# A minibinder for a bacterial heavy metal-responsive transcriptional regulator

The starting design is an 88-residue minibinder that lies against a bacterial heavy metal-responsive transcriptional regulator. All structures and effects described here are computed from predicted models of the interface, not measured.

Target: MNGFILDPPDRWKVYNLAMKRFFIGDIAKKFGLNPRTIRYYETIGLMPKAGRTESGYRVYGDETIERLEFILKAKTLGLKLDEIKEILLLHEKGEAPCECTKDFIRNKITEMEDKITSLTELKERLAKLLKLKKYKSLPKFICPIIESEKTS

Starting design: GLEIAKEMLAFLRELEAENPDDYERQFKKYMEKYPDDEMVKEYKELYFEMPNPDTDSIEITEEELRESYEDFFADLERVLIEEIEANQ

A model of the two together, with the target as the first chain:
């Protein structure tokens, strides 16, 4: 029965262009997210609760699309959900969140510098292990190369 | 087609009447009647294959599972109603 079930891609086009009402499946597919994640964002207050149809089903509008686009963009920059929520709350109050956002970005840059330093140190440790010409082999060692590393 | 969409919608109403608010049971019965349904395939892709950022370490609750089945029927009912309305 190859025509029995309606083609999902066509219904997404209709809702995206004409109705401005989206069900959770529409949102999930658009953003490549499990619906559970979308509901979790509602639960923690990152997104407003969905509206409901007369039958009780969740429905979403264009503002949900815009908010989720922002959330996902901010996540690609490494912002934490709490930080994203603070930005969104300032916006909802009609305040400009630019200084708050700059502070979060500055902190993220500092975190990245610390990680680069730590990764560089780890890289040097690994390079030293590969250059070992000899190592102590004891019966209790699982791997003499790793266990011969000096901690200083 | 229109006749198939009407039959499916009537079946959904019957499932609801016989199993009120038991969407998991409704889903199992739906799969028994329509084992090759593309909506079932899409649902499984969304809930089992799509990424779960920020939630992959959180245990799923019975209410969350119920809501996922409810989402399936919301989507299916909407599609069937649209098909019926488009052909009137």
């Amino acid at each position: 029965m190859n025509g029995f079930i309606l083609d999902p891609p066509d219904r997404w086009k209709v809702y995206n262009l004409a109705m401005k009402r989206f069900f959770i499946g529409d949102i999930a597919k658009k953003f490549g997210l499990n619906p559970r994640t979308i509901r979790y964002y509602e639960t923690i207050g990152l997104m407003p609760k969905a509206g409901r149809t007369e039958s009780g089903y969740r429905v979403y509008g264009d503002e949900t699309i815009e908010r989720l686009e922002f959330i996902l963009k901010a996540k690609t920059l490494g912002l934490k959900l709490d930080e994203i929520k603070e930005i969104l709350l300032l916006h909802e109050k009609g305040e400009a969140p630019c200084e708050c956002t700059k502070d979060f970005i500055r902190n993220k840059i500092t975190e990245m510098e610390d990680k680069i330093t730590s990764l560089t140190e780890l890289k040097e440790r690994l390079a030293k292990l590969l250059k070992l010409k000899k190592y102590k082999s004891l019966p209790k060692f699982i791997c003499p190369i790793i266990e011969s590393e000096k901690t200083s | 087609g229109l006749e198939i969409a009407k039959e499916m919608l009537a079946f959904l109403r019957e499932l609801e009447a016989e199993n009120p608010d038991d969407y998991e049971r409704q889903f199992k019965k739906y799969m028994e009647k329509y084992p090759d349904d593309e909506m079932v395939k899409e649902y499984k892709e969304l809930y089992f294959e799509m990424p779960n950022p920020d939630t992959d370490s959180i245990e799923i609750t019975e209410e969350e599972l119920r809501e996922s089945y409810e989402d399936f029927f919301a989507d299916l009912e909407r599609v069937l109603i649209e098909e019926i309305e488009a052909n009137q």

On the binder's helix 3, Glu42 forms a salt bridge with target Lys29, while Leu46 and Tyr47 rest against target Pro35. The following loop runs past target Asn34 and Thr37, and its Asp54 reaches target Tyr41 and Lys75. Helix 4 presents acidic side chains to target Arg36, Arg39 and Arg58, and its Arg78 pairs with target Asp26.

Each candidate carries binder mutations and is compared with the reference, the best design up to that point.

## M39P and F48M

With M39P and F48M, predicted affinity decreases. Binder position 39 has no lasting target contact as either residue, but proline may disturb helix 3. Met48 gives up Phe48's faint contact with target Asn34, and binder Arg78 loses its salt bridge to target Asp26. The starting design remains the reference.

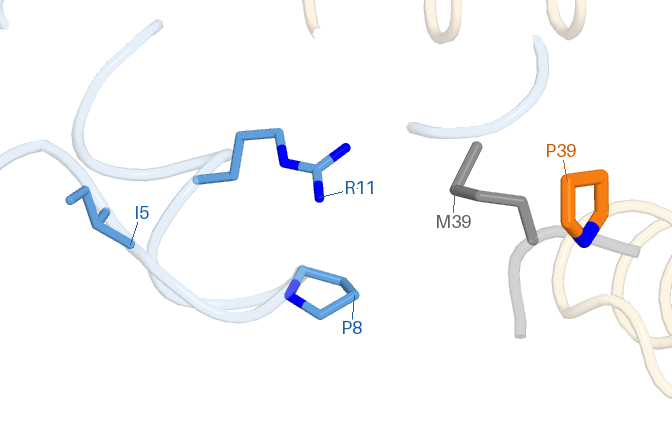
M39P near target Ile5, Pro8 and Arg11, with the old side chain gray, the new one orange and target residues blue. These views use one predicted model apiece and draw its polar contacts as dashes; some don't hold up in repeat predictions, and the text doesn't count them.

## E59A and D75E

Combining E59A and D75E gives a far poorer predicted binder, which is dropped. In the reference, binder Glu59 hydrogen-bonds through its backbone to target Arg36, and binder Asp75 sits near the like-charged target Asp26. The candidate cannot be placed reliably, so its contacts offer no explanation.

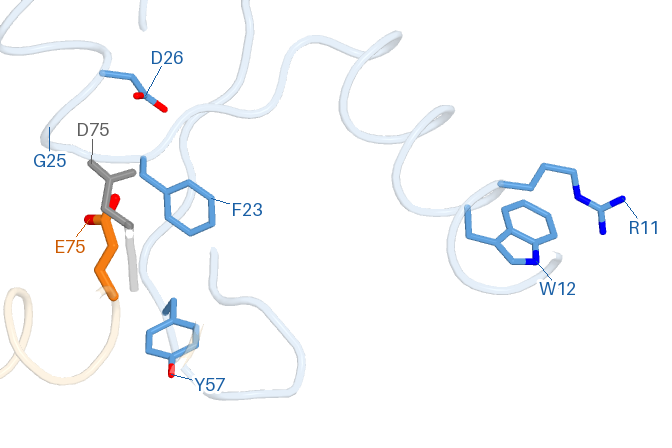
D75E near target Phe23, Gly25 and Asp26.

## M39V and E83I

M39V and E83I together are expected to enhance affinity, and the candidate becomes the reference. Neither binder position, on helices 3 and 4 respectively, holds a steady target contact before or after. The contacts do not explain the gain, and neither mutation can be credited alone.

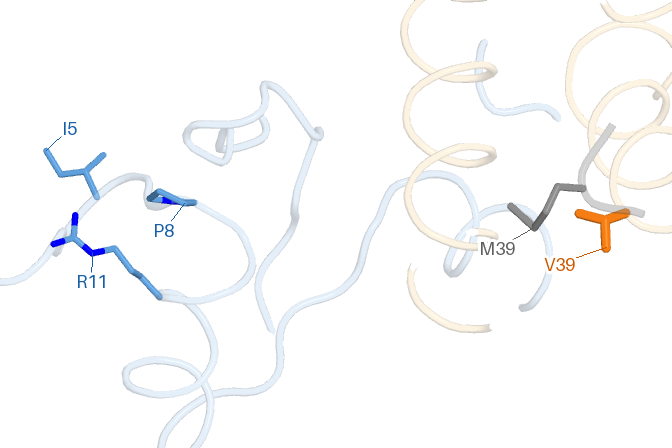
M39V near target Ile5, Pro8 and Arg11.

## S68E and R78W

The pair S68E and R78W is predicted to be very harmful and is not kept. On helix 4, Glu68 replaces serine's hydrogen bond to target Arg39 with salt bridges to target Arg36 and Arg39. Trp78 lies against target Tyr15 and Phe23, but lacks arginine's contact with target Tyr57 and salt bridge to Asp26. The binder shifts, and its Glu67 no longer pairs with target Arg39. These losses may outweigh the new charge pairs.

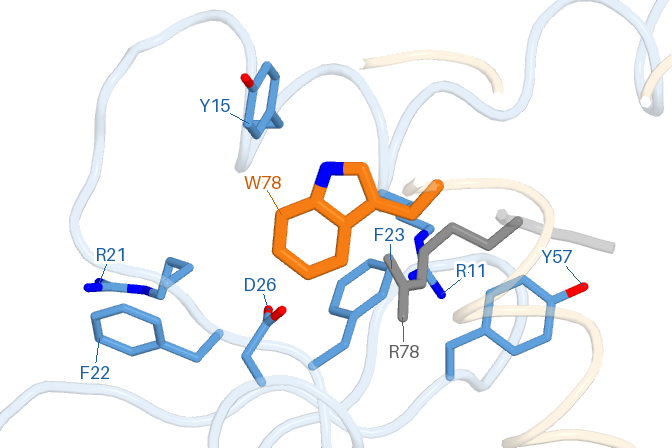
R78W near target Tyr15, Phe23, Asp26 and Tyr57.

## Y47N and S68D

Y47N with S68D sharply decreases predicted affinity, leaving the reference unchanged. Binder Tyr47 had rested on target Pro35, with a backbone hydrogen bond to Asn34, and binder Ser68 had bonded to target Arg39. A small polar asparagine may replace the ring poorly, but the new binding mode is too uncertain to tell.

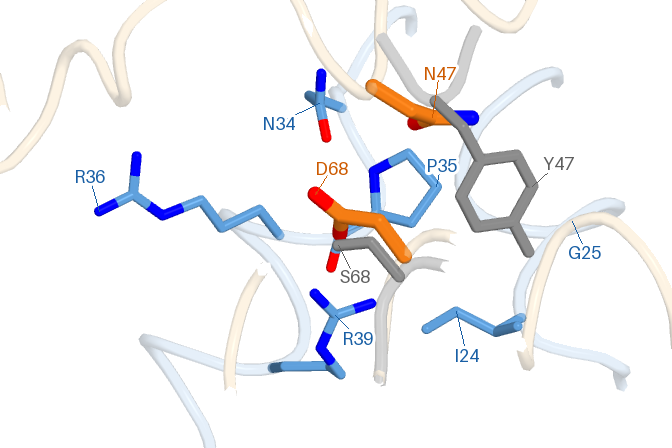
Y47N and S68D, laid onto the reference pose, near target Asn34, Pro35, Arg36 and Arg39.

## E45Q and Y47F

E45Q and Y47F are expected to reduce affinity greatly and are discarded. Binder position 45 stays out of steady contact. Phe47 keeps the backbone bond to target Asn34 but leaves Pro35. The binder repositions, gaining some contacts while its Ile58 loses a backbone bond to target Arg36 and its Glu67 a salt bridge to target Arg39. An aromatic ring alone may not suffice at 47.

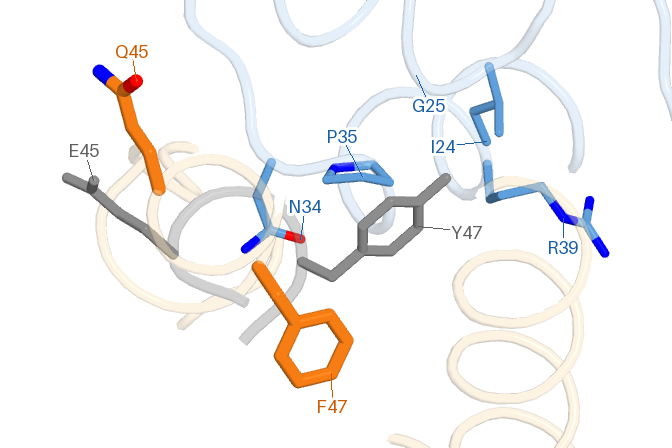
Y47F and E45Q near target Asn34, Pro35 and Arg39.

## E42D and L46T

E42D plus L46T makes a poorer predicted binder, so the reference stands. On helix 3, Asp42 preserves the salt bridge to target Lys29. Thr46 still meets target Lys29 and Pro35, but loses leucine's contacts with Gly25 and Ala28 and the backbone bond to Asn34. The shorter, more polar side chain probably fills this patch less well.

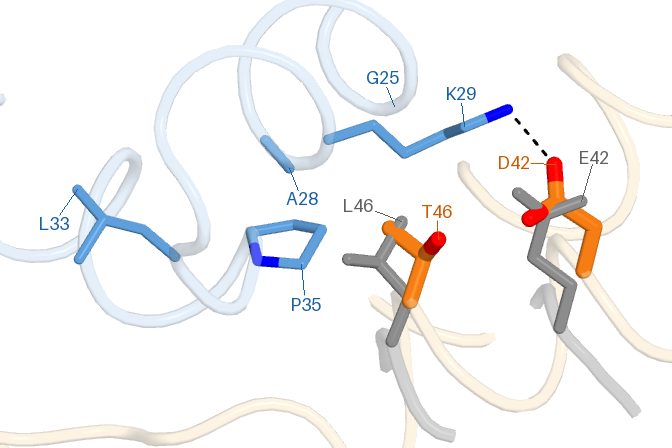
L46T and E42D near target Gly25, Ala28, Lys29 and Pro35.

## S68D and A74N

With S68D and A74N, predicted affinity increases, and both are carried into a new reference. Asp68 turns serine's hydrogen bond to target Arg39 into salt bridges with target Arg36 and Arg39, a plausible benefit on this positive patch. Asn74 touches target Tyr57, as alanine did. Binder Thr55 gains a hydrogen bond to target Thr37, while binder Ile58 loses its backbone bond to target Arg36. Neither mutation is isolated, and the earlier pairing with Y47N suggests that S68D depends on its context.

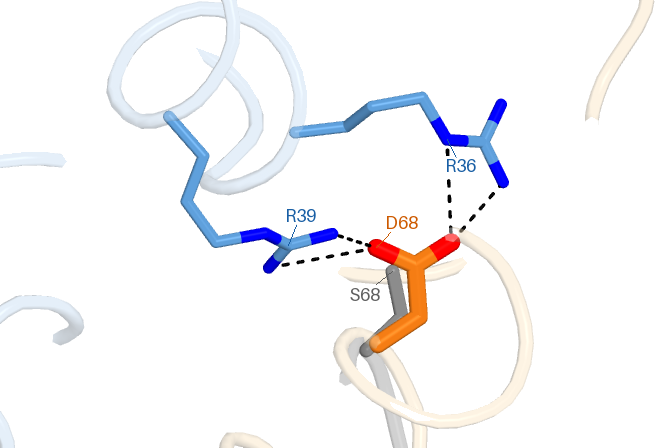
S68D beside target Arg36 and Arg39.

## D54Q and D68E

D54Q and D68E are predicted to be harmful and are left behind. In the binder's loop, Asp54 had hydrogen-bonded to target Tyr41, touched Leu81 and paired with Lys75; neutral Gln54 only grazes them. The longer Glu68 keeps the salt bridge to target Arg36 but merely touches Arg39. Binder Thr55 also parts from target Thr37. Weaker charge pairing at both mutated sites is a likely cause.

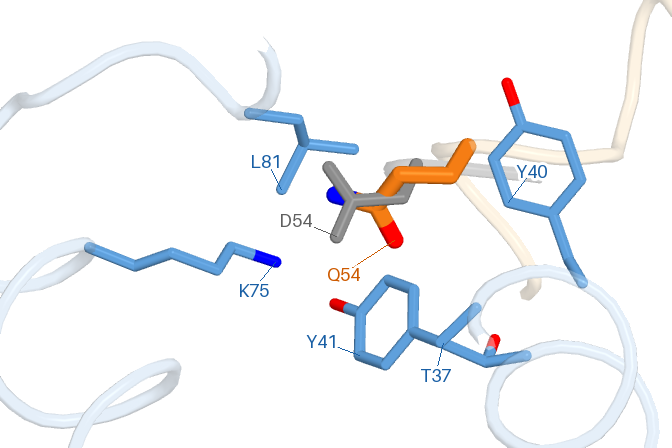
D54Q near target Tyr40, Tyr41, Lys75 and Leu81.

## N52L and R78W

Under N52L and R78W, predicted affinity falls steeply, and the reference is retained. In the loop, Leu52 meets target Asn34 and Arg36, where asparagine touched Thr37. Trp78 keeps contact with target Phe23 and Tyr57 but cannot form a salt bridge with Asp26. The binder slides, and its Thr55 leaves target Thr37. Aromatic contact seems not to replace the charge at 78, though Leu52 may share the cost.

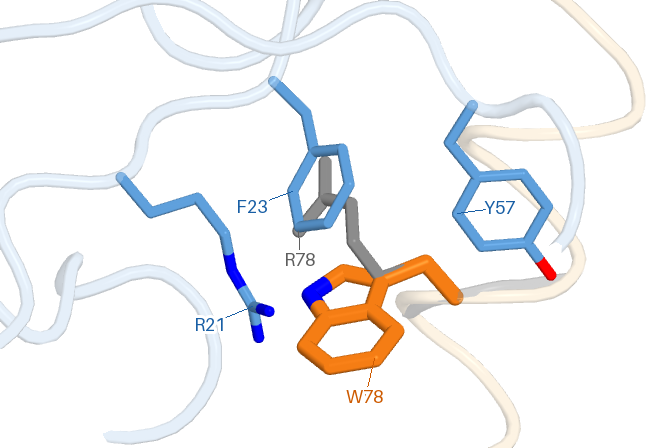
R78W near target Phe23 and Tyr57, with the old binder laid onto the new pose.

## Y47R and R78Q

The candidate with Y47R and R78Q is a much poorer predicted binder and is set aside. It removes the binder's ring from target Pro35 and the positive charge facing target Asp26. Either could matter, but no dependable placement emerges to show what the new side chains do.

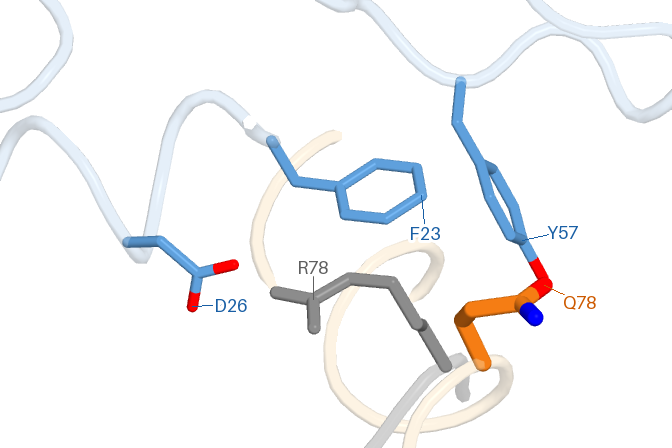
R78Q, laid onto the reference pose, near target Phe23, Asp26 and Tyr57.

## E42N and R78S

E42N and R78S are expected to reduce affinity substantially, and neither is adopted. Asn42 loses glutamate's hold on target Lys29. Ser78 still touches target Phe23, but not Tyr57 or Asp26. Neutralizing a salt bridge on each binding helix probably accounts for the drop.

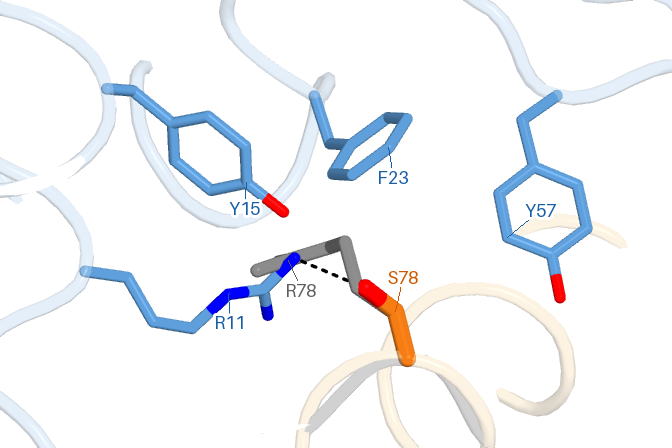
R78S near target Phe23 and Tyr57, with the old binder laid onto the new pose.

## N52D and N74P

Together, N52D and N74P are predicted to be strongly harmful, so the reference holds. Asp52 stays against target Thr37 and adds a hydrogen bond to it. Pro74 still touches target Tyr57, but binder Arg78 no longer does. Proline lacks the backbone NH that a helix needs, so strain in helix 4 is a possible cause.

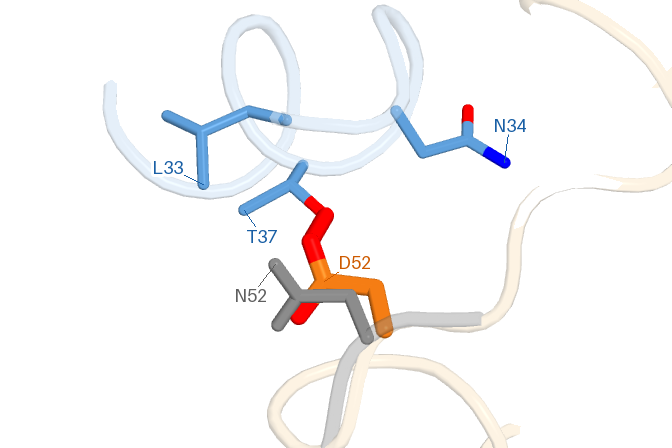
N52D near target Leu33, Asn34 and Thr37.

## L46I and D68Y

Predicted affinity under L46I and D68Y decreases, and the candidate is not kept. Like threonine, the beta-branched Ile46 reaches target Lys29 and Pro35 but not Gly25 or Ala28. Tyr68 hydrogen-bonds to target Asn34 and leans on Pro35 and Arg36, giving up aspartate's salt bridges. Binder Arg78 also loses its pairing with target Asp26. The new contacts apparently do not compensate.

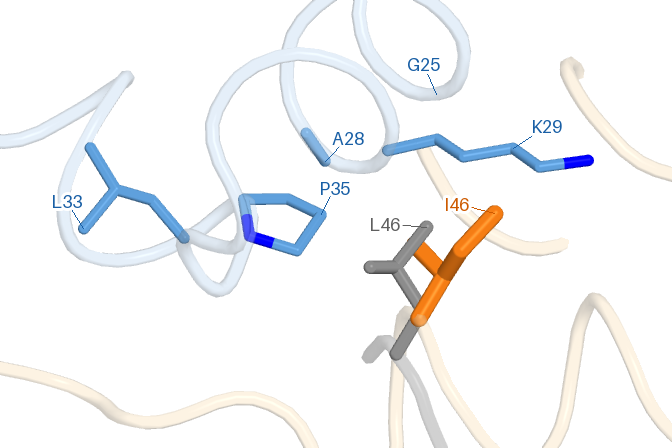
L46I near target Gly25, Ala28, Lys29 and Pro35.

## T55E and N74T

T55E with N74T yields a far poorer predicted binder and is not carried forward. Binder Thr55 had hydrogen-bonded to target Thr37 and nestled against Tyr40, whereas Glu55 makes no lasting contact. Binder Asp54 also leaves target Leu81. Thr74 keeps the contact with target Tyr57, so a loosened loop is the more visible explanation.

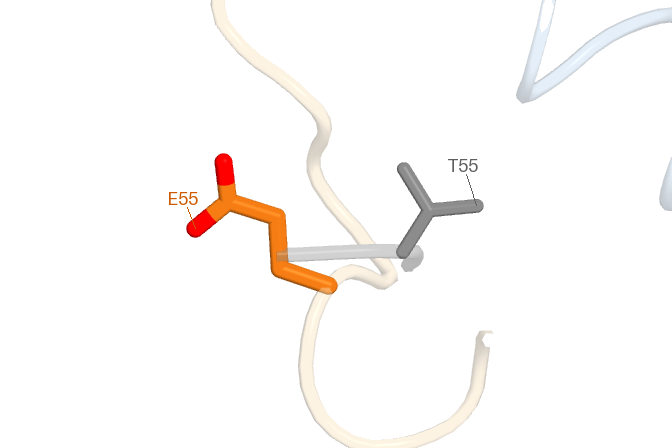
T55E, with the old binder laid onto the new pose and no target residue close enough to draw.

## Y43L and N74A

Y43L and N74A cause a large decrease in predicted affinity and are dropped. On helix 3, Leu43 has no hydroxyl to maintain tyrosine's hydrogen bond to target Lys29. Ala74 still touches target Tyr57, but the binder moves and its Asn52 leaves target Thr37. Earlier references accommodated Ala74, which points tentatively to Y43L.

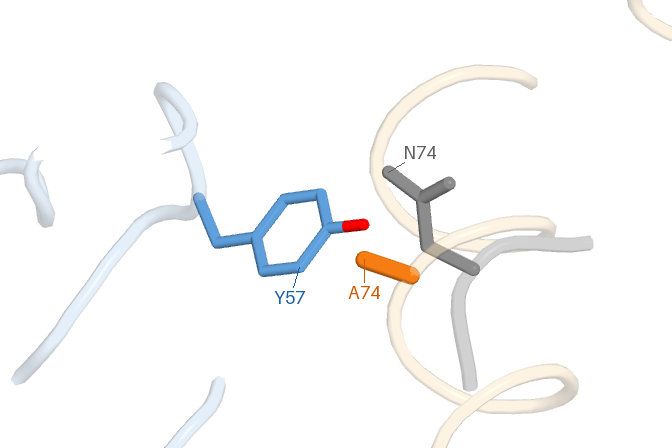
N74A beside target Tyr57, with the old binder laid onto the new pose.

## The final design

The best design carries M39V, S68D, A74N and E83I. It is a far better predicted binder than the start, and its interface is modelled with confidence.

Final design: GLEIAKEMLAFLRELEAENPDDYERQFKKYMEKYPDDEVVKEYKELYFEMPNPDTDSIEITEEELREDYEDFFNDLERVLIEIIEANQ

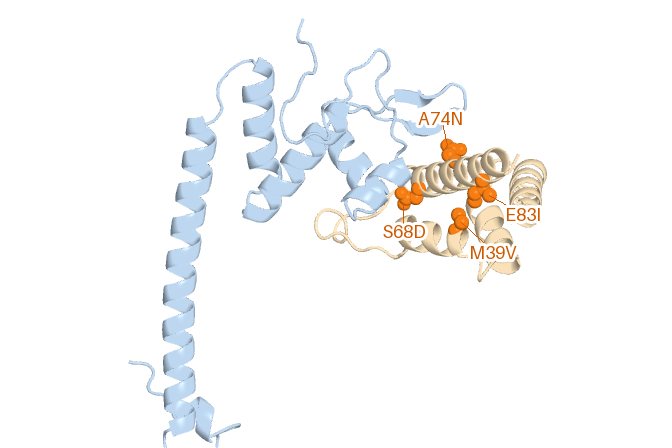
The final complex, with the target pale blue, the binder pale orange and the side chains changed by M39V, S68D, A74N and E83I as orange spheres.

## What this target wants from a binder

Because mutations come in pairs, preferences at single positions are inferences. The predictions favor complementary charges: binder Glu67, Asp68 and Asp71 against the target's Arg36, Arg39 and Arg58 patch, an acid at binder 42 for target Lys29, and binder Asp54 for target Lys75 and Tyr41. Binder position 78 is best served by arginine, which pairs with target Asp26 while lying along Phe23 and Tyr57.

On helix 3, the models favor Leu46 to cover target Gly25, Ala28 and Pro35, Tyr47 against target Pro35, and Tyr43 to hydrogen-bond to target Lys29. In the loop, they favor small polar side chains, binder Asn52 and Thr55, beside target Thr37.

The predictions argue against neutralizing these salt bridges, beta-branched residues at binder 46, side chains longer than aspartate at binder 68, and proline within the binding helices.